# Changing a minibinder against a DUF4304 domain-containing protein

The starting design is a 67-residue minibinder that rests its second helix and second strand against a DUF4304 domain-containing protein from Actinomycetes. Every structure and outcome here is computed, with designs judged at their predicted interfaces, and nothing is measured.

Target sequence: MVKTILVEALNEVFKPLGFRKKSTNWYRVSGDLYCVVSVQDSSWDESCYVNIGFAPAAKVKASWLPESKCLVRFRADTITSISREGLDLLSGEVAEAGGEGGLRVALVEKVASPVARAVNSIDNIQGLTSLLRTSISDQVFIHREIRDELLAEG

Starting binder: QDYVLLNKKEAKKYNKEIKKLAKKAKGKVKKRLRSSYDFVKNYLEDYDDDDDDDGGYKLPSIAALLQ

Co-folded model of the target and the binder:
Amino acid sequence: MVKTILVEALNEVFKPLGFRKKSTNWYRVSGDLYCVVSVQDSSWDESCYVNIGFAPAAKVKASWLPESKCLVRFRADTITSISREGLDLLSGEVAEAGGEGGLRVALVEKVASPVARAVNSIDNIQGLTSLLRTSISDQVFIHREIRDELLAEG
Amino acid sequence: QDYVLLNKKEAKKYNKEIKKLAKKAKGKVKKRLRSSYDFVKNYLEDYDDDDDDDGGYKLPSIAALLQ
């Protein structure tokens, strides 16, 4: 299944970067910013999504916060250079060339690594705020609570 | 134009409409509607904000999804 291999690929990339794992979620606090990367099953077919959530670290009371409860949420491909080939891998439509081993390598290179680079580039609240002030915010779920705080600071 | 700001109750209604449209749509539009439905569904099922009247859920307009 693509999900199982995707989880392995994400774990390979994110664990060395200091992310902790909870089920199919990888989370970390960097500076004042909480980040979680999550795998979500499609409710329509066998495909998967990779989601990214952010919240101010001060708002995370437990050891972790699910992506669905983050104040800023988006599909990973919104802010990363995930290629069409990478997106096709998540759909499960890729031919079986190379078997599971080949699929894992492809998922590392075309999905997990691009996502890791993106989340590493957003390592504090100011960095997140700067991103949200661009047109990218039109593709991002932003809870009013954080939107109002960010606008008040600007 | 491209976005709406909805409270949780309005977001539930929005997602119900997206589900209906996704069943009838084809191609890229169908995939986009399905993806948006799933993205909002996770929020609606997990996030329980007692102040639903505060609004603030920025979501693409249905017209934007149908492009």
């Amino acid at each position: 299944m693509v999900k199982t291999i995707l989880v392995e690929a994400l774990n390979e990339v994110f664990k060395p970067l200091g992310f902790r794992k909870k089920s199919t979620n990888w989370y970390r606090v960097s500076g004042d910013l909480y980040c979680v990367v999550s795998v979500q099953d499609s409710s329509w077919d066998e495909s998967c999504y990779v989601n990214i959530g952010f919240a101010p670290a001060a708002k995370v009371k437990a050891s972790w916060l699910p992506e669905s409860k983050c104040l800023v949420r988006f599909r990973a491909d919104t802010i990363t250079s995930i290629s069409r080939e990478g997106l096709d891998l998540l759909s499960g439509e890729v031919a079986e060339a190379g078997g599971e081993g080949g699929l894992r390598v492809a998922l590392v290179e075309k999905v997990a690594s691009p996502v890791a680079r993106a989340v590493n580039s957003i390592d504090n609240i100011q960095g997140l705020t700067s991103l949200l002030r661009t047109s990218i915010s039109d593709q991002v779920f932003i809870h009013r609570e954080i939107r109002d705080e960010l606008l008040a600071e600007g | 134009q491209d976005y709406v700001l909805l409270n949780k109750k309005e977001a539930k209604k929005y997602n119900k409409e997206i589900k209906k449209l996704a069943k009838k749509a084809k191609g890229k539009v169908k995939k986009r509607l399905r993806s948006s439905y799933d993205f909002v569904k996770n929020y609606l099922e997990d996030y329980d904000d007692d102040d639903d009247d505060d609004g603030g859920y920025k979501l693409p307009s249905i017209a934007a999804l149908l492009q």

On the binder's second helix, R34 and Y37 lie against target W44, D38 hydrogen-bonds to target Q40, S43 and Y49, and F39 nestles among target N51, R73, F74, R75 and F141. The binder's second strand runs beside the target stretch from S137 to R147. Each trial alters the best design so far, called the parent.

1. If K to M at position 41 were the only difference from the parent, would binding remain the same? Yes, it is predicted to stay about level. This lysine on the second helix only grazes target S43, and methionine finds no lasting partner, so the charge seems to matter little. The parent stays.

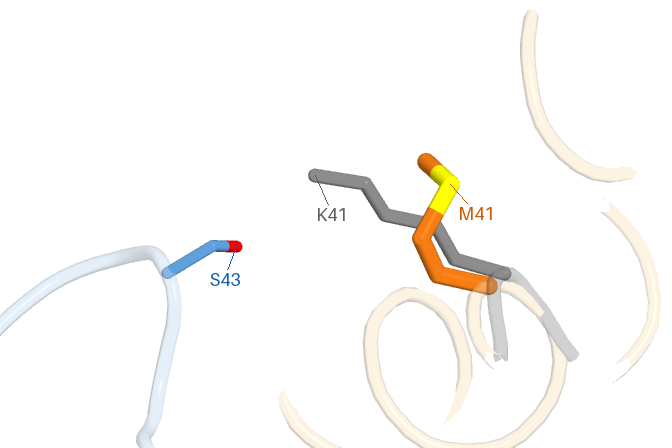
K to M at position 41 beside target S43, with the old side chain in gray, the new one in orange and the target in blue. Throughout, dashed lines are the polar contacts of just the one model drawn; some don't hold up in repeat predictions, and the text doesn't count them.

2. Does combining L to A at position 5, K to G at 19, F to Y at 39 and D to T at 54 sacrifice binding strength? No, predicted strength is roughly preserved. Binder positions 5 and 54 lose touch with target R147 and R144, respectively, and the second strand loses its backbone bond to R144 and salt bridge to target D138. Meanwhile, binder Y39 hydrogen-bonds to the backbone of target R73 and F74. Gains may offset losses, and none of the changes is kept.

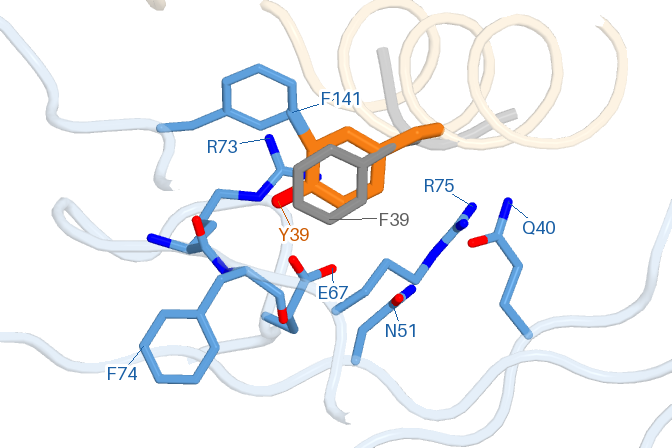
F to Y at position 39 among target N51, R73, F74, R75 and F141.

3. What is the net effect of K to Q at position 58? A net gain in predicted binding. This second-strand residue gives up its salt bridge to target D138 but keeps its hydrogen bond to the S137 backbone. Glutamine also pairs backbone to backbone with target I142 and hydrogen-bonds to R147. A neutral amide plausibly sits beside that arginine more comfortably than a positive lysine does. This becomes the parent.

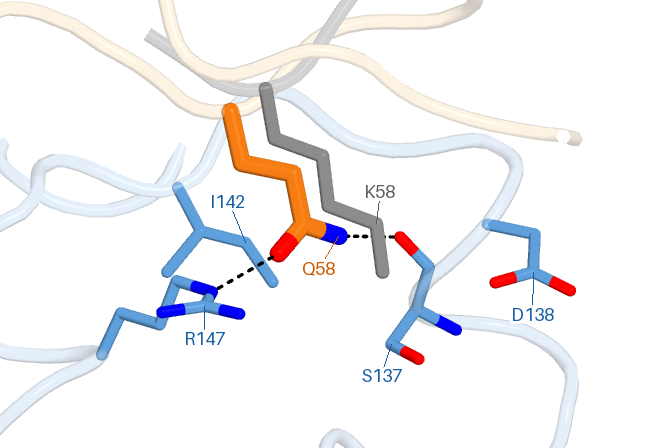
K to Q at position 58 with target S137, D138, I142 and R147.

4. What verdict would you give R to Y at position 34, D to V at 38, N to L at 42 and Y to D at 43? Strongly unfavourable, as predicted binding falls sharply. In the parent, these second-helix positions reach target W44, S43, Y49 and Q40, but the variant cannot be placed reliably. Valine and leucine cannot supply the side-chain hydrogen bonds of binder D38 and N42, a possible cause, though no single change can be blamed. The set is dropped.

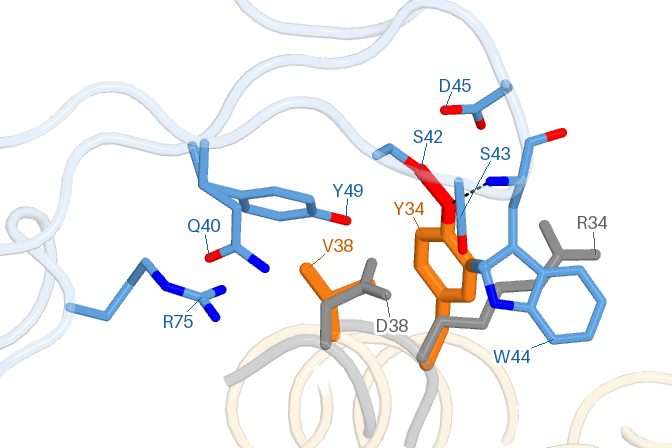
D to V at position 38 and R to Y at 34, near target Q40, S43, W44 and Y49.

5. If L to G at position 6 were the only difference, would binding hold steady? No, it is predicted to decrease. The leucine, on the first strand, only brushes target R144. With glycine that touch goes, as do the contacts of binder D2 with target D138 and binder Y3 with target R147. Flexible glycine may loosen the strand that positions those neighbours. Leucine stays.

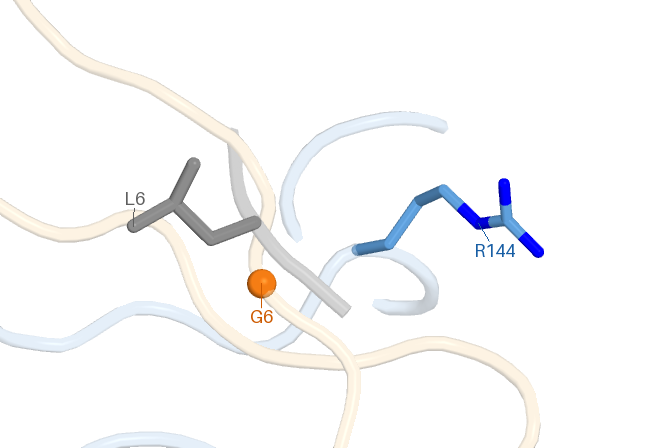
L to G at position 6 beside target R144.

6. Is strength sacrificed by L to Y at position 5, R to M at 34, Q to E at 58 and L to V at 59? Yes, modelled binding weakens. Binder M34 and V59 keep their predecessors' partners, target W44 and F141. Binder E58 forms a salt bridge with target R147 but loses the bond to S137, while binder Y5 gives up packing against R147 and a backbone bond to target R144. A new charge pair evidently does not guarantee a better interface. The parent stands.

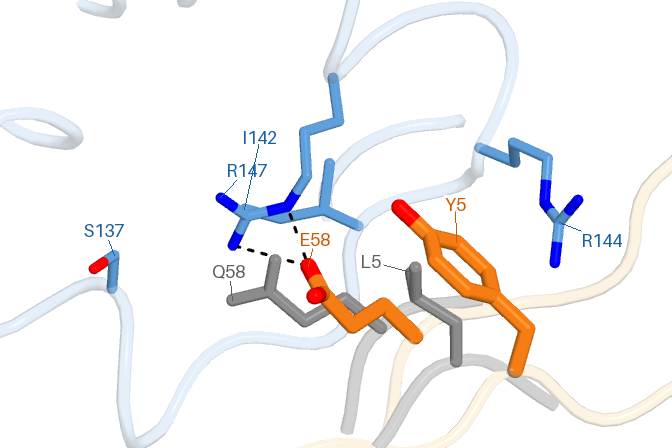
Q to E at position 58 and L to Y at 5, with target S137, I142, R144 and R147.

7. What is the net effect of F to Y at position 39 on its own? A net loss in predicted binding. The ring keeps its neighbours, and tyrosine adds hydrogen bonds to target E67 and the F74 backbone, so the local contacts do not explain the decline. Fitting a larger, more polar ring here may carry a cost, one perhaps masked by the other changes in trial 2. The tyrosine is not kept.

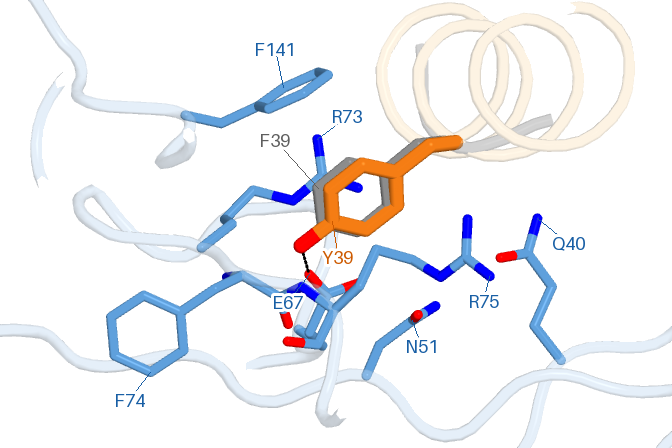
F to Y at position 39 with target E67, R73, F74, R75 and F141.

8. How would you judge D to K at position 38, F to D at 39, V to L at 40 and D to S at 53? Very unfavourable, with a large drop in predicted binding and no dependable placement on the target. The set reverses the charge facing target S43 and Y49 and removes the ring beside target R73 and F74. It also alters residues that met target F141 and H143. The first two changes look the most disruptive, but neither is isolated. All are discarded.

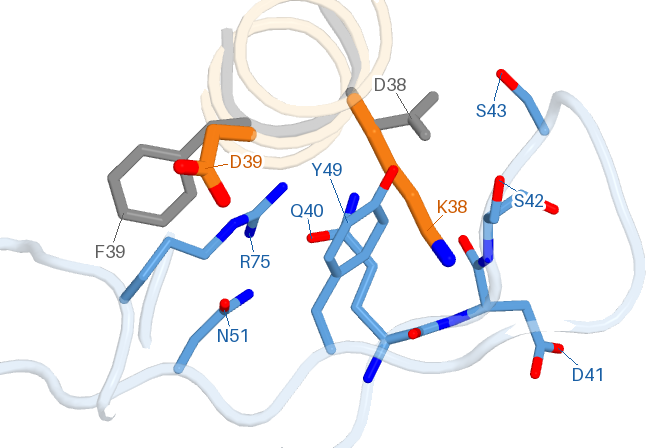
F to D at position 39 and D to K at 38, laid onto the parent's pose near target Q40, S43, Y49, N51 and R75.

9. If Y to V at position 57 were the only difference, would binding remain the same? No, it is predicted to increase. The second-strand tyrosine touches target R73, F141, I142 and H143 and hydrogen-bonds to the C70 backbone. Valine keeps only F141 and H143, while binder Y43 now settles against F141. Valine's preference for strands, or the room it frees, may outweigh the lost contacts. This is the new parent.

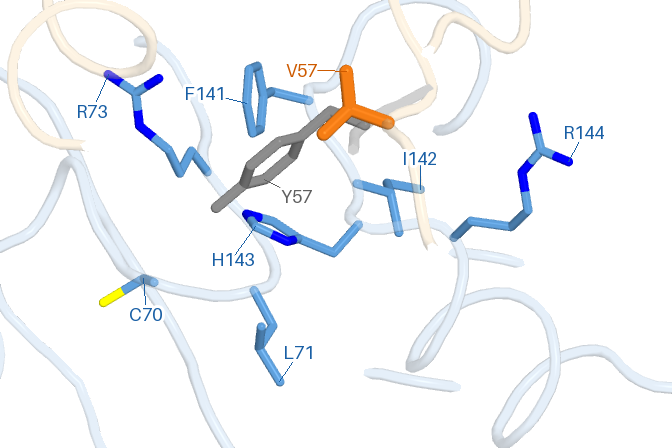
Y to V at position 57 among target C70, R73, F141, I142 and H143.

10. Does the set D to Y at position 38, F to R at 39, N to M at 42 and Y to H at 47 sacrifice strength? Yes, predicted binding is far weaker, and no trustworthy pose emerges. In the parent, D38 and N42 hydrogen-bond around target Q40, F39 lies by target R73 and R75, and Y47 touches target H143. Extra bulk at 38 or a positive charge near those arginines could each be responsible. The parent is retained.

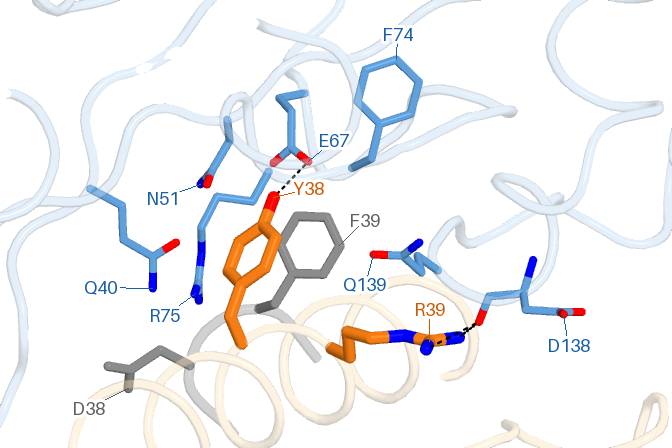
D to Y at position 38 and F to R at 39, with target Q40, N51, E67, F74 and R75.

11. What is the net effect of K to Q at position 19, Y to R at 37, N to H at 42 and Y to F at 43? A large net loss in computed binding. Position 19, on the first helix, lets go of target W44, although binder R37 still leans on it. Binder H42 trades a hydrogen bond with target Q40 for contact with S68, and binder F43 reaches target H143 as V57 loses it. Poorer cover for the tryptophan may contribute, but the effects cannot be separated. Nothing carries forward.

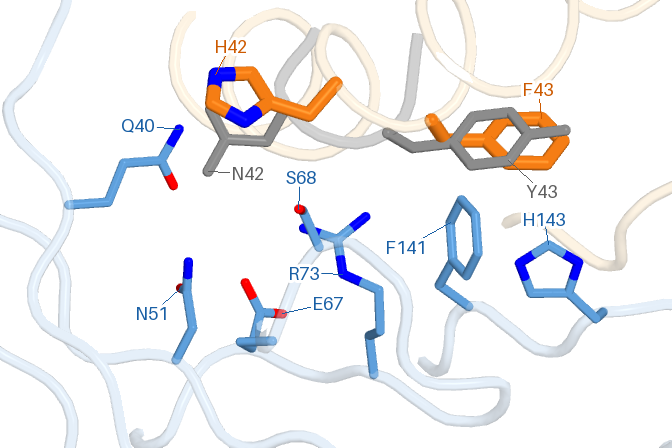
N to H at position 42 and Y to F at 43, near target Q40, S68, F141 and H143.

12. What verdict fits D to N at position 46? Neutral, as predicted binding is about flat. At this second-helix site, both residues hydrogen-bond to target S68 and rest against S68 and K69. Shape and hydrogen bonding appear to count for more than charge, despite the nearby lysine. The parent keeps its aspartate.

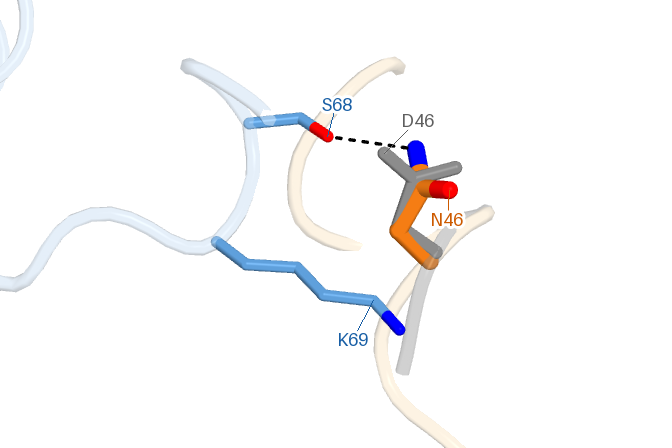
D to N at position 46 beside target S68 and K69.

13. With F to H at position 39, N to Q at 42, Y to S at 47 and G to E at 56, would binding remain the same? No, it is expected to increase. Binder H39 stays against target R73, F74 and R75, exchanging contact with N51 and F141 for side-chain hydrogen bonds to E67 and R73. On the second strand, E56 keeps glycine's backbone bond to target R144 and adds a salt bridge to it. Binder Q42 shifts from target Q40 to S68, and binder S47 leaves target H143. The compact polar ring and new charge pair are plausible contributors, though neither is tested alone. All four changes enter the parent.

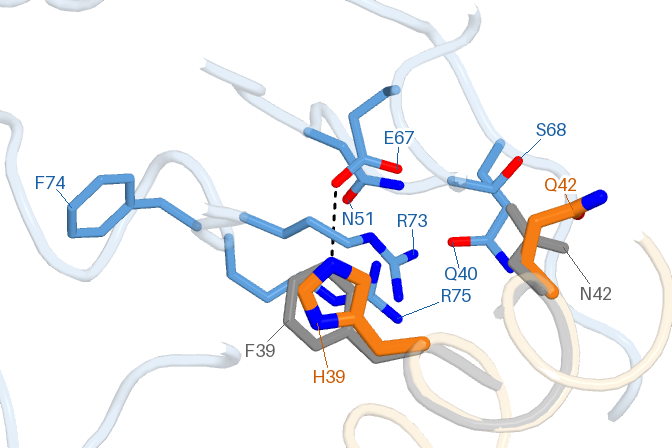
F to H at position 39 and N to Q at 42, with target Q40, E67, S68, R73, F74 and R75.

14. Does R to M at position 34 sacrifice binding strength? No, modelled strength is essentially preserved. Methionine loses arginine's salt bridge to target D45 but keeps the packing and backbone hydrogen bond with target W44. A long side chain lying against the tryptophan seems sufficient at this helix position. The parent is unchanged.

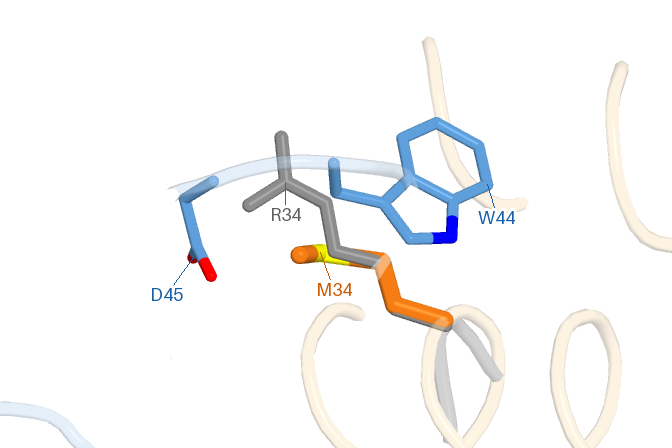
R to M at position 34 beside target W44 and D45.

15. What is the net effect of D to E at position 51? Essentially none is predicted. Neither acid makes a persistent target contact from this binder loop, so a longer side chain with the same charge probably has little to act on. The change is left behind.

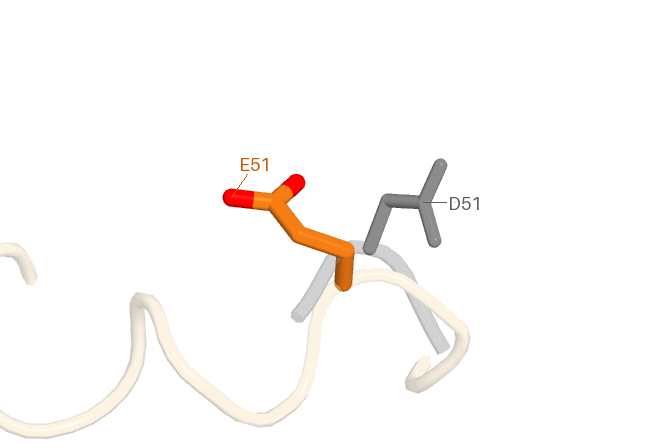
D to E at position 51, with no target residue close enough to be drawn.

16. What verdict would you give L to I at position 5? Neutral, with computed binding about level. Both side chains reach from the first strand to lie against target R144, a contact that apparently tolerates either branching pattern. Leucine remains.

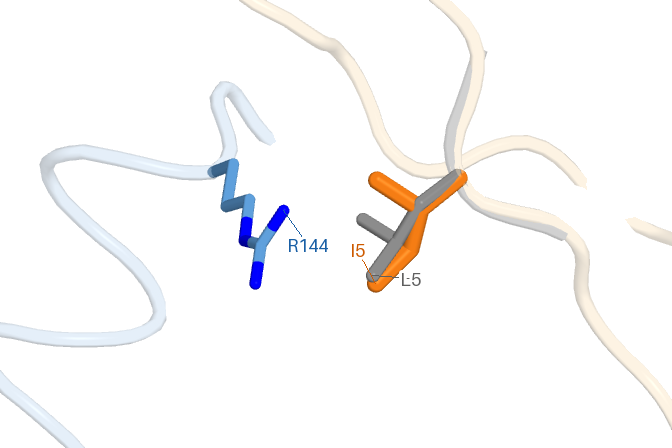
L to I at position 5 beside target R144.

17. If the parent took K to R at position 19, S to T at 35, Y to F at 37 and D to P at 38, would binding stay the same? No, it is predicted to fall steeply, with no reliable bound arrangement. The parent's K19 and Y37 touch target W44, and its S35 hydrogen-bonds to target R75. Their replacements are chemically conservative, whereas proline removes the carboxylate that bonds to target S43 and Y49 and tends to break helices. It is the likeliest cause, though unproven. The set is rejected.

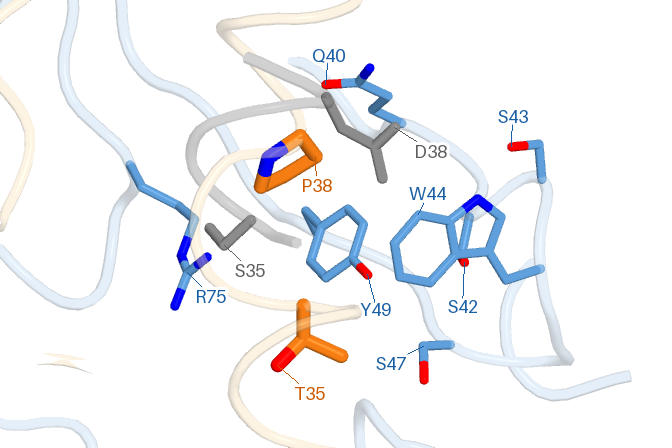
D to P at position 38 and S to T at 35, near target S43, W44, Y49 and R75.

18. Does P to H at position 60 cost any strength? No, predicted binding is about the same. Histidine rests against target Q139 from the second strand, as proline does. Binder Y3 gains contact with target D138, and binder Q58 bonds to the target V140 backbone, without evident benefit. Proline stays.

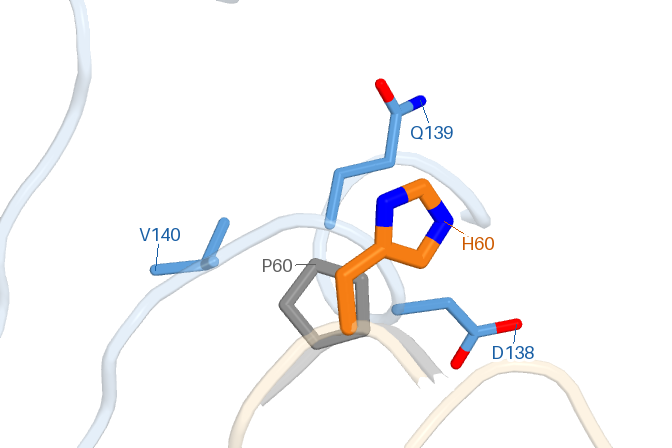
P to H at position 60 with target D138, Q139 and V140.

The best design overall comes from trial 13. It carries K to Q at position 58, Y to V at 57, F to H at 39, N to Q at 42, Y to S at 47 and G to E at 56. Its interface is modelled with confidence, and its predicted binding is far better than that of the starting design.

Final binder: QDYVLLNKKEAKKYNKEIKKLAKKAKGKVKKRLRSSYDHVKQYLEDSDDDDDDDGEVQLPSIAALLQ

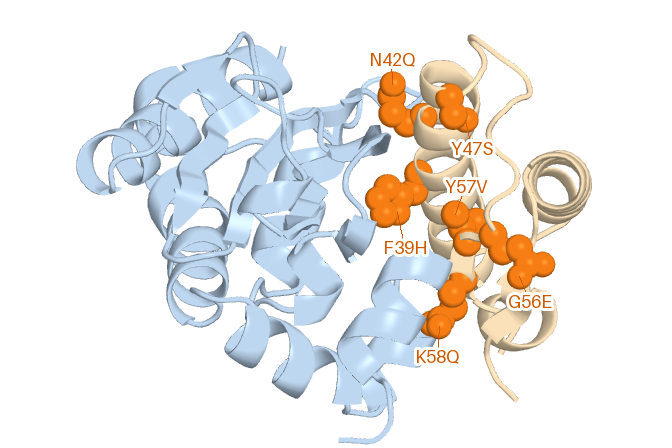
The final complex, with the target in pale blue, the binder in pale orange and side chains that differ from the start as orange spheres.

Against this target, the predictions favor a helix and a strand working together. On the helix, they favor keeping aspartate at binder position 38 to hydrogen-bond with target S43 and Y49. Every variant replacing it loses a reliable pose, although each carries other changes too. Position 39 suits a compact ring against target R73, F74 and R75, either phenylalanine or the final design's histidine. Binder S35 supplies a hydroxyl for R75, while K19, Y37 and a long side chain at 34, charged or not, cover target W44.

On the strand, the clearest predicted gains come from valine at 57, against target F141 and H143, and glutamine at 58, bonding to target S137, I142 and R147. Glutamate at 56 complements target R144, though its support comes only from a combined change. The predictions argue against glycine at binder position 6, tyrosine as a lone change at 39, and combinations that put a charged residue at 39 or replace the aspartate at 38.